Target, a bacterial esterase: MARVQIELPRTWLYRTRLDVRVTDVNYGGHLGNDRVLALAHEARVRWLASCGLSEKDVGGVGLIMADAALVFKGEAFLGDELDVELGAVEVRRSSFDLVCRLNRPADGAEIALVKTGMVCFDYVARKVARLPHVLARCLESVS

Starting minibinder, 63 residues: QFIRNGALILPNIEFFDQYSDLSKKAAYNFFKEIKSALGFTDEEVKELYELYKEQKKEYYKSL

This is the structural model for those sequences.
């Protein structure tokens, strides 16, 4: 398999703020690895909602996360406030990669980088579906 | 957890598990359809499928 790298998008489509909560930390008080992906998921749902879409309906088909690649850069702790930025790379016929960058604005620390492989999926036909026009327009817009 | 080139790589086990009751060939072909849509080559898909099977075992051991 080719080397795994997370290239940053040219443009960030969406920004939001998320807090690190007690359910996000392990016993050491550190943001858990699986919770990084959960925060990226929350941001993705918010982004889609800002476009009038949801993961179950991005223009008549669903949007699924087929895989994720995560790079951990720094620690985050209970009560931290994080900036979460989303941008798209590698937009294809039926898919795109969504890059999520988590930073702590209080001290400028980089926390994590997440790349999720997103695929348009027709749950009725149980098949990959072409990326709908409404989603393509949202991928080109800055919110 | 699987780490490659400093990145943790996680297949969506819950999504693919919805189709785990298919024949082995049908399950692989479904996985391939999804990964090919993401631009992976046939050889990469074979490697990713073996990784997925390994990670699925670890996932269910932790439950």

The site includes a target strand running from Ile64 to Phe72, a neighboring surface around Val119, Phe121 and Val128, and the target's N-terminus. The binder pairs a short strand with the target strand, while its helices cover the rest. All structures and outcomes here come from computation, not from measurement. Each variant is made from and compared with the baseline, the best design so far.

## Variant 1: Q1T/F30Y

Binder Gln1 grazes target Asn33, and Phe30, in the second helix, rests against target Phe121. The modeled complex suggests that Q1T/F30Y loosens binding. Thr1 has no lasting contact, Tyr30 still meets Phe121, and binder Ala7 settles against target Val4. These contacts do not explain the loss.

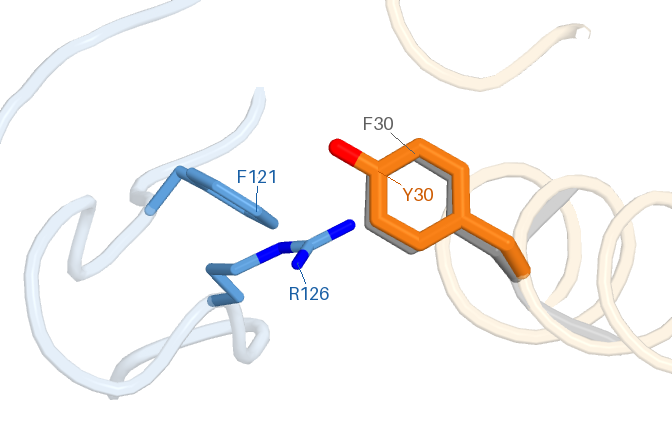
F30Y beside target Phe121 and Arg126, with the old side chain gray, the new one orange and target residues blue. In every panel, a dashed line is a polar contact in that particular model; the discussion ignores those that don't recur across predictions.

## Variant 2: R4E/L8F

Binder loop residue Arg4 contacts target Met1 and Val4, while strand residue Leu8 touches target Phe72 and pairs backbones with Leu70. If R4E/L8F is introduced, predicted binding stays about the same. Glu4 only brushes target Arg3, and Phe8 contacts Met1 and Phe72 without the pairing. A new backbone hydrogen bond from binder Ala7 to target Val4 may compensate.

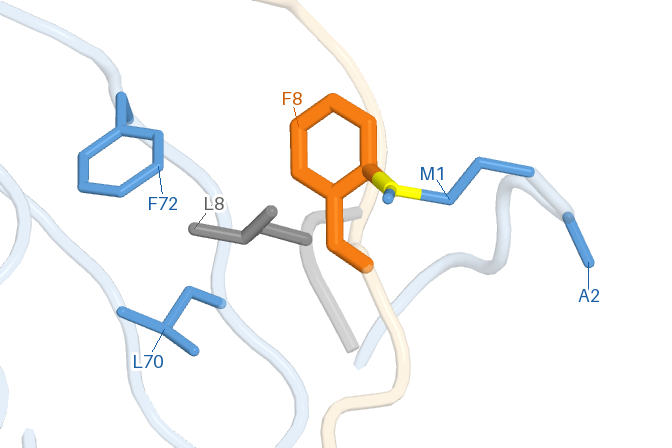
L8F with target Met1, Ala2, Leu70 and Phe72.

## Variant 3: N5Q/F15Y

Binder Asn5 skims target Val4, and Phe15, in the first helix, lies against target Ile64 and Phe121. Relative to the baseline, N5Q/F15Y sharply lowers predicted affinity. Gln5 disengages, and Tyr15 keeps Ile64 but loses Phe121. The added hydroxyl may suit this nonpolar patch poorly.

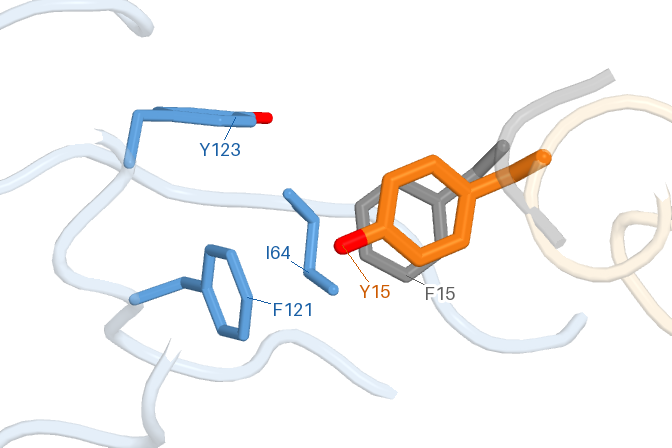
F15Y with target Ile64, Phe121 and Tyr123.

## Variant 4: A37K/E44V

Binder Ala37, in the second helix, touches target Val128 and hydrogen-bonds through its backbone to Ser95. Glu44, in the third, contacts target Met1. Modeling suggests that A37K/E44V greatly loosens binding. No reliable pose emerges, so the new contacts are unknown. Lysine may be too large for alanine's place, though neither substitution is isolated.

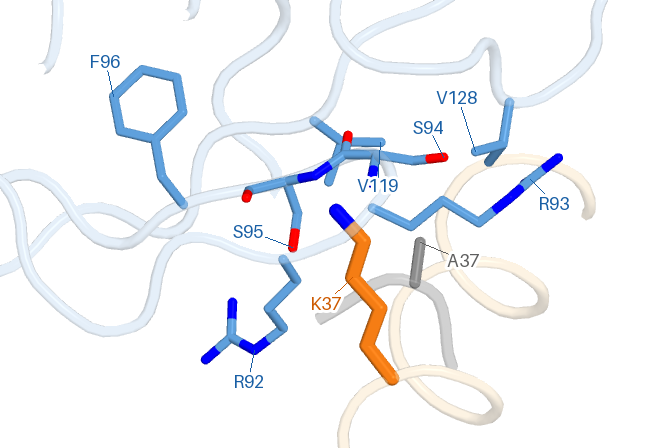
A37K, superimposed on the baseline pose, near target Arg92, Ser95, Val119 and Val128.

## Variant 5: F30Y/E33I

In the binder's second helix, Phe30 meets target Phe121, and Glu33 lies against target Val128, hydrogen-bonding to its backbone. With F30Y/E33I, binding is expected to weaken. Tyr30 retains Phe121, but Ile33 hardly reaches Val128 and cannot form a side-chain hydrogen bond. That loss may matter, although F30Y also appears in variant 1 and could contribute.

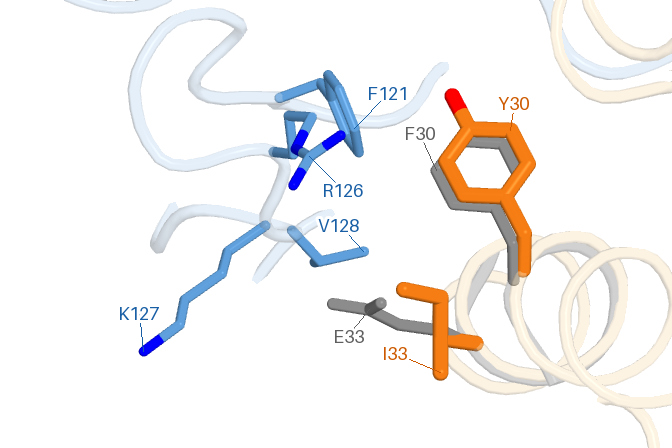
F30Y/E33I with target Phe121, Arg126, Lys127 and Val128.

## Variant 6: A7Y/E44Y

Binder loop residue Ala7 lightly touches target Val4, Leu70 and Val71, and binder Glu44 contacts target Met1. A7Y/E44Y lowers computed affinity. Tyr7 spreads across target Met1 through Val4, hydrogen-bonding to the Met1 and Ala2 backbones, while Tyr44 loses contact. Extra contacts with a possibly flexible terminus may be worth little.

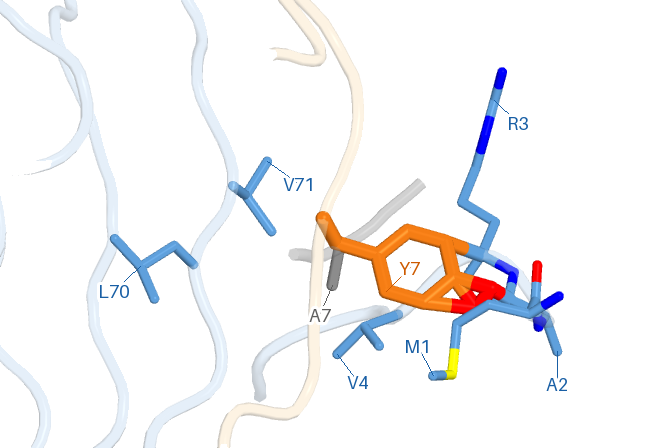
A7Y with target Met1 through Val4, Leu70 and Val71.

## Variant 7: Q1T/F15H

Binder Gln1 just reaches target Asn33, and binder Phe15 covers target Ile64 and Phe121. The model suggests that Q1T/F15H loosens binding considerably. Neither new residue holds a contact, and the binder shifts, breaking the backbone bonds from its Leu10 and Asn12 to target Ala68 and Ala66. Together with variant 3, this suggests that position 15 tolerates polarity poorly.

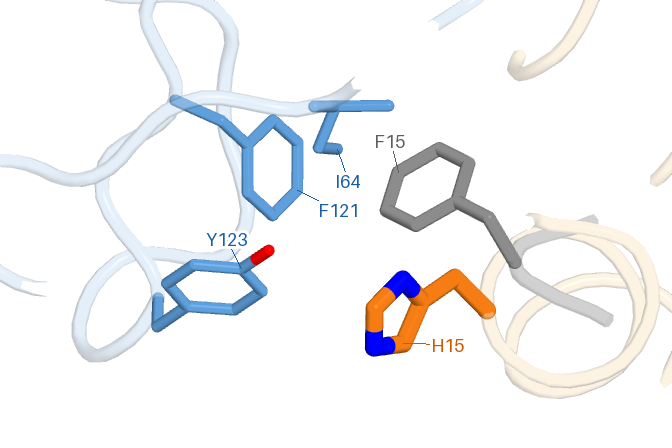
F15H with target Ile64, Phe121 and Tyr123.

## Variant 8: G6E/K35T

Binder loop residue Gly6 grazes target Leu70 and Val71, and Lys35, in the second helix, forms a salt bridge with target Asp67. G6E/K35T keeps predicted affinity near baseline. The bridge disappears, but binder Asn5 and Glu6 gain backbone hydrogen bonds with target Phe72, and binder Phe40 meets Asp67. The bridge seems either dispensable or offset by these gains.

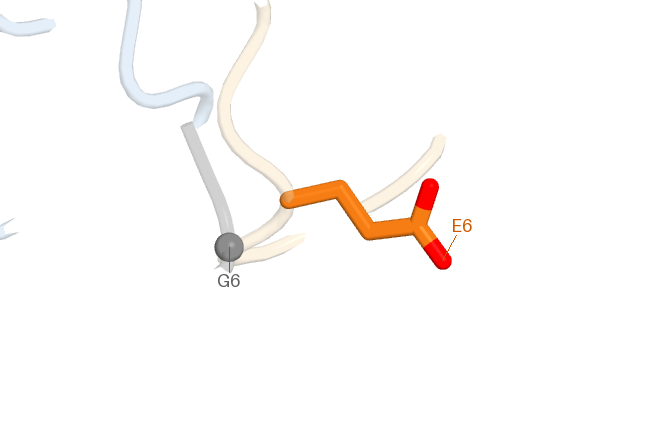
G6E, with no target residue near enough to draw.

## Variant 9: L10N/E33V

Binder strand residue Leu10 pairs backbones with target Ala68 and touches Leu70, while binder Glu33 hydrogen-bonds to target Val128. If L10N/E33V is introduced, binding is predicted to weaken. Asn10 merely brushes target Asp67, binder Asn12 loses target Ala66, and Val33 touches Val128 without the hydrogen bond. Leucine's nonpolar contact may help hold the strands together, but either substitution could be responsible.

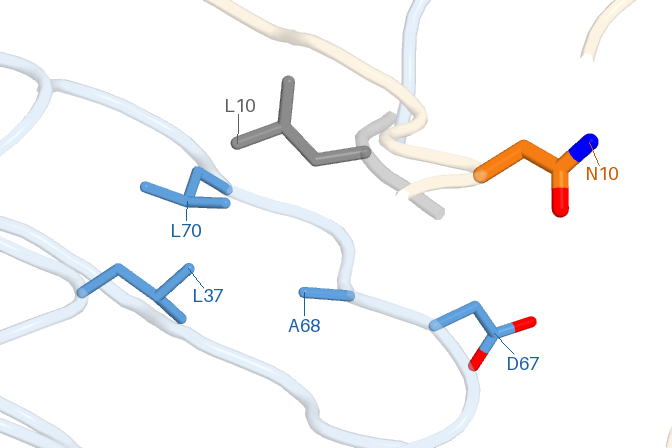
L10N with target Leu37, Asp67, Ala68 and Leu70.

## Variant 10: N5S/L48V

Binder Asn5 skims target Val4, and Leu48, in the third helix, rests on target Met1. The modeled complex suggests that N5S/L48V leaves binding essentially unchanged. Both shorter side chains lose contact, while binder Ala7 gains Val4. The lost contacts are probably peripheral.

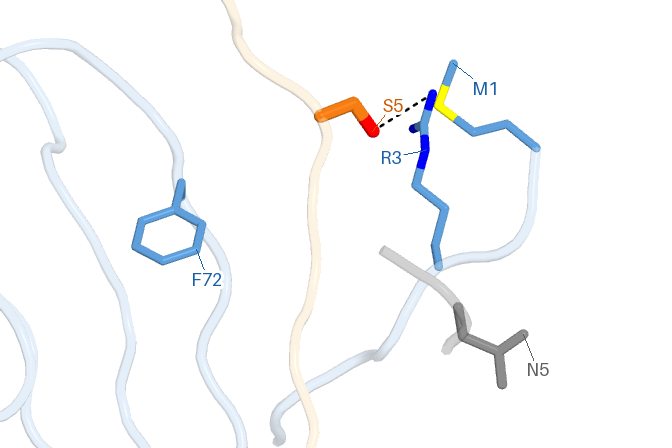
N5S, with the baseline binder superimposed on the new pose, near target Met1, Arg3 and Phe72.

## Variant 11: P11I/F40Y

Binder strand residue Pro11 lightly touches target Ala66 and Asp67, and binder loop residue Phe40 also grazes Asp67. P11I/F40Y raises predicted affinity and becomes the baseline. Both new residues keep the same faint contacts, leaving the gain unexplained. Isoleucine generally suits a strand better than proline, and tyrosine offers a hydroxyl near Asp67, so either could help.

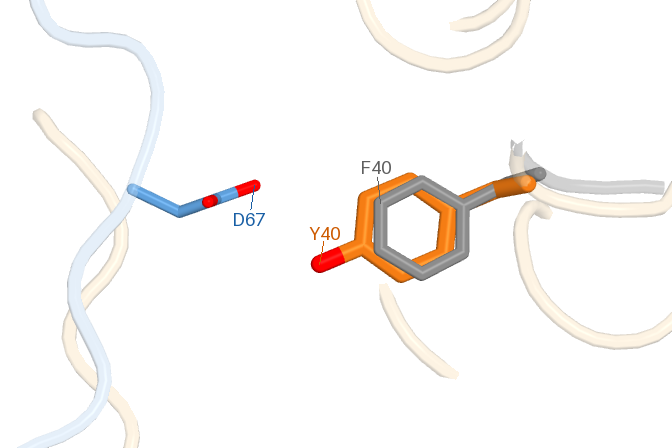
F40Y beside target Asp67.

## Variant 12: N12F/F15M

Binder Asn12, just past the strand, hydrogen-bonds to the backbones of target Met65 and Ala66, and binder Phe15 contacts target Ile64 and Phe121. With N12F/F15M, binding is expected to weaken greatly. Phe12 loses those bonds, Met15 trades Ile64 for target Tyr123, and binder Leu10, Phe16 and Lys35 also lose contacts. Both the missing amide and the missing ring at position 15 may unsettle this region.

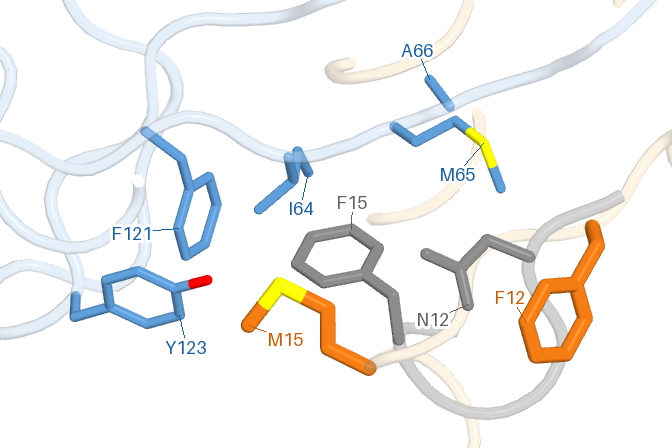
N12F/F15M with target Ile64, Met65, Ala66, Phe121 and Tyr123.

## Variant 13: L8M/L10F

The side chains of binder Leu8 and Leu10 contact target Phe72 and Leu70, respectively. Modeling suggests that L8M/L10F leaves binding about the same. Those contacts and the strand pairing persist, while Met8 adds target Asn33 and Phe10 adds target Leu37. These positions appear to accept other hydrophobic residues without a clear benefit.

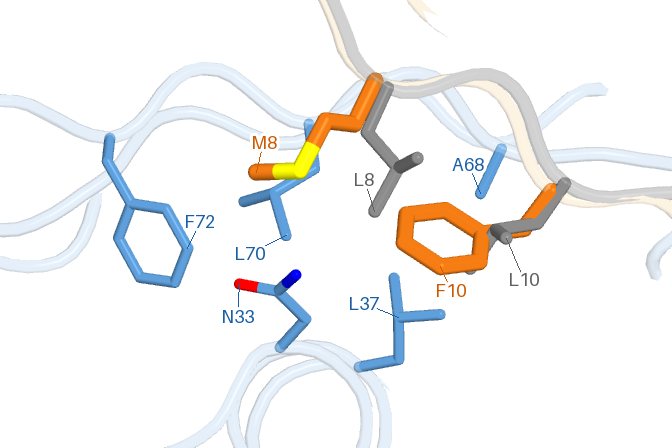
L8M/L10F with target Asn33, Leu37, Ala68, Leu70 and Phe72.

## Variant 14: I9D/F16A

Binder strand residue Ile9 lies against target Ala69, and Phe16, in the first helix, against target Ala66. I9D/F16A steeply lowers computed affinity. Both contacts vanish, the pose moves, and binder Leu8 and Leu10 lose their backbone pairing. Aspartate is a charged, poor strand former and alanine removes nonpolar bulk, so either could dislodge the strand.

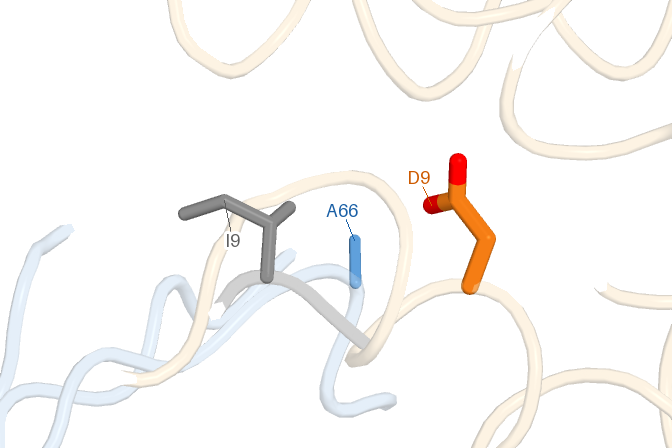
I9D, with the baseline binder superimposed on the new pose, near target Ala66.

## Variant 15: I3Y/K35M

Binder loop residue Ile3 has no persistent contact, while binder Lys35 forms a salt bridge with target Asp67 and hydrogen-bonds to the Ala66 backbone. If I3Y/K35M is introduced, predicted binding improves, and this variant becomes the baseline. Tyr3 grazes target Phe72, Met35 rests on Ala66, and binder Tyr40 closes against Asp67. Nonpolar packing may serve position 35 better than charge, although Tyr3 could share the credit.

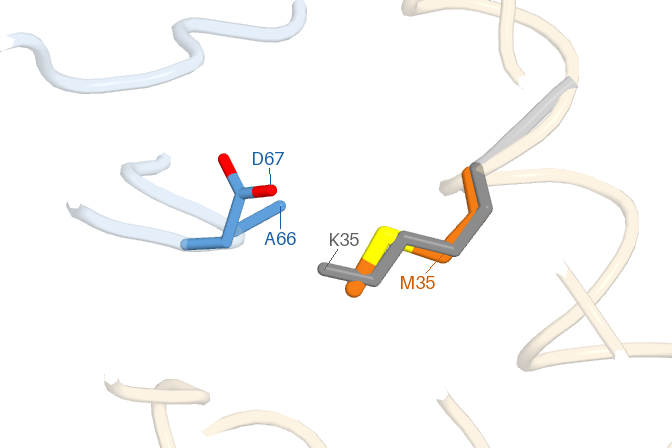
K35M with target Ala66 and Asp67.

## Variant 16: N12Y/E33D

Binder Asn12 hydrogen-bonds to the backbones of target Met65 and Ala66, and binder Glu33 to that of target Val128. The modeled complex suggests that N12Y/E33D loosens binding. Tyr12 keeps the packing and the Ala66 bond but loses the Met65 bond, and the shorter Asp33 scarcely reaches Val128. The lost hydrogen bonds are a plausible cause.

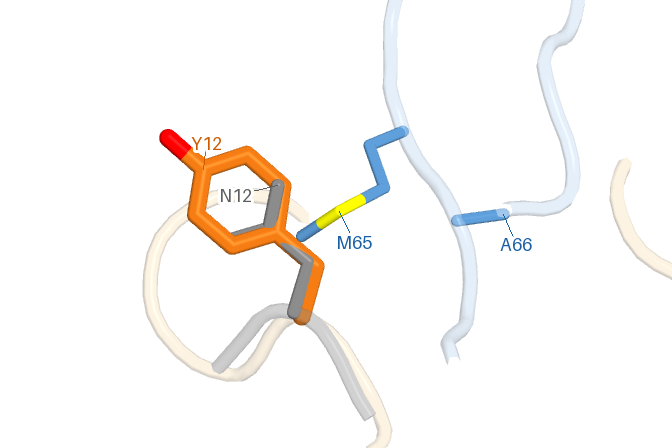
N12Y with target Met65 and Ala66.

## Final design and target preferences

The best design is variant 15, which carries I3Y/P11I/K35M/F40Y and is predicted to bind far better than the start. In its confidently modeled interface, binder Tyr40 contacts target Met1 and hydrogen-bonds to target Arg3 and Asp67.

Final sequence: QFYRNGALILINIEFFDQYSDLSKKAAYNFFKEIMSALGYTDEEVKELYELYKEQKKEYYKSL

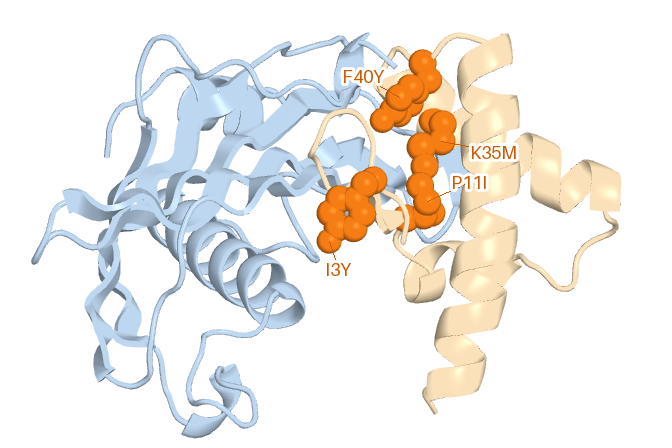
The final complex, with the target pale blue, the binder pale orange and side chains that differ from the start as orange spheres.

Because substitutions come in pairs, preferences at single positions remain inferences. The predictions favor a hydrophobic binder strand at positions 8 to 11, paired with target Ala68 and Leu70, followed by Asn12 to hydrogen-bond with target Met65 and Ala66. In the helices, they favor Phe15, Phe30 and Ile34 against target Phe121, Phe16 and Met35 against target Ala66, and Leu38 against target Val119. They also favor glutamate's reach at position 33, a small residue at 37, and tyrosine at 40 beside target Asp67.

The predictions argue against polar side chains at binder positions 9, 10 and 15, aromatic rings at 12, and probably tyrosine at 30 or bulk at 37. Extra contact with the target's N-terminus does not by itself ensure a predicted gain, and the salt bridge to Asp67 appears expendable.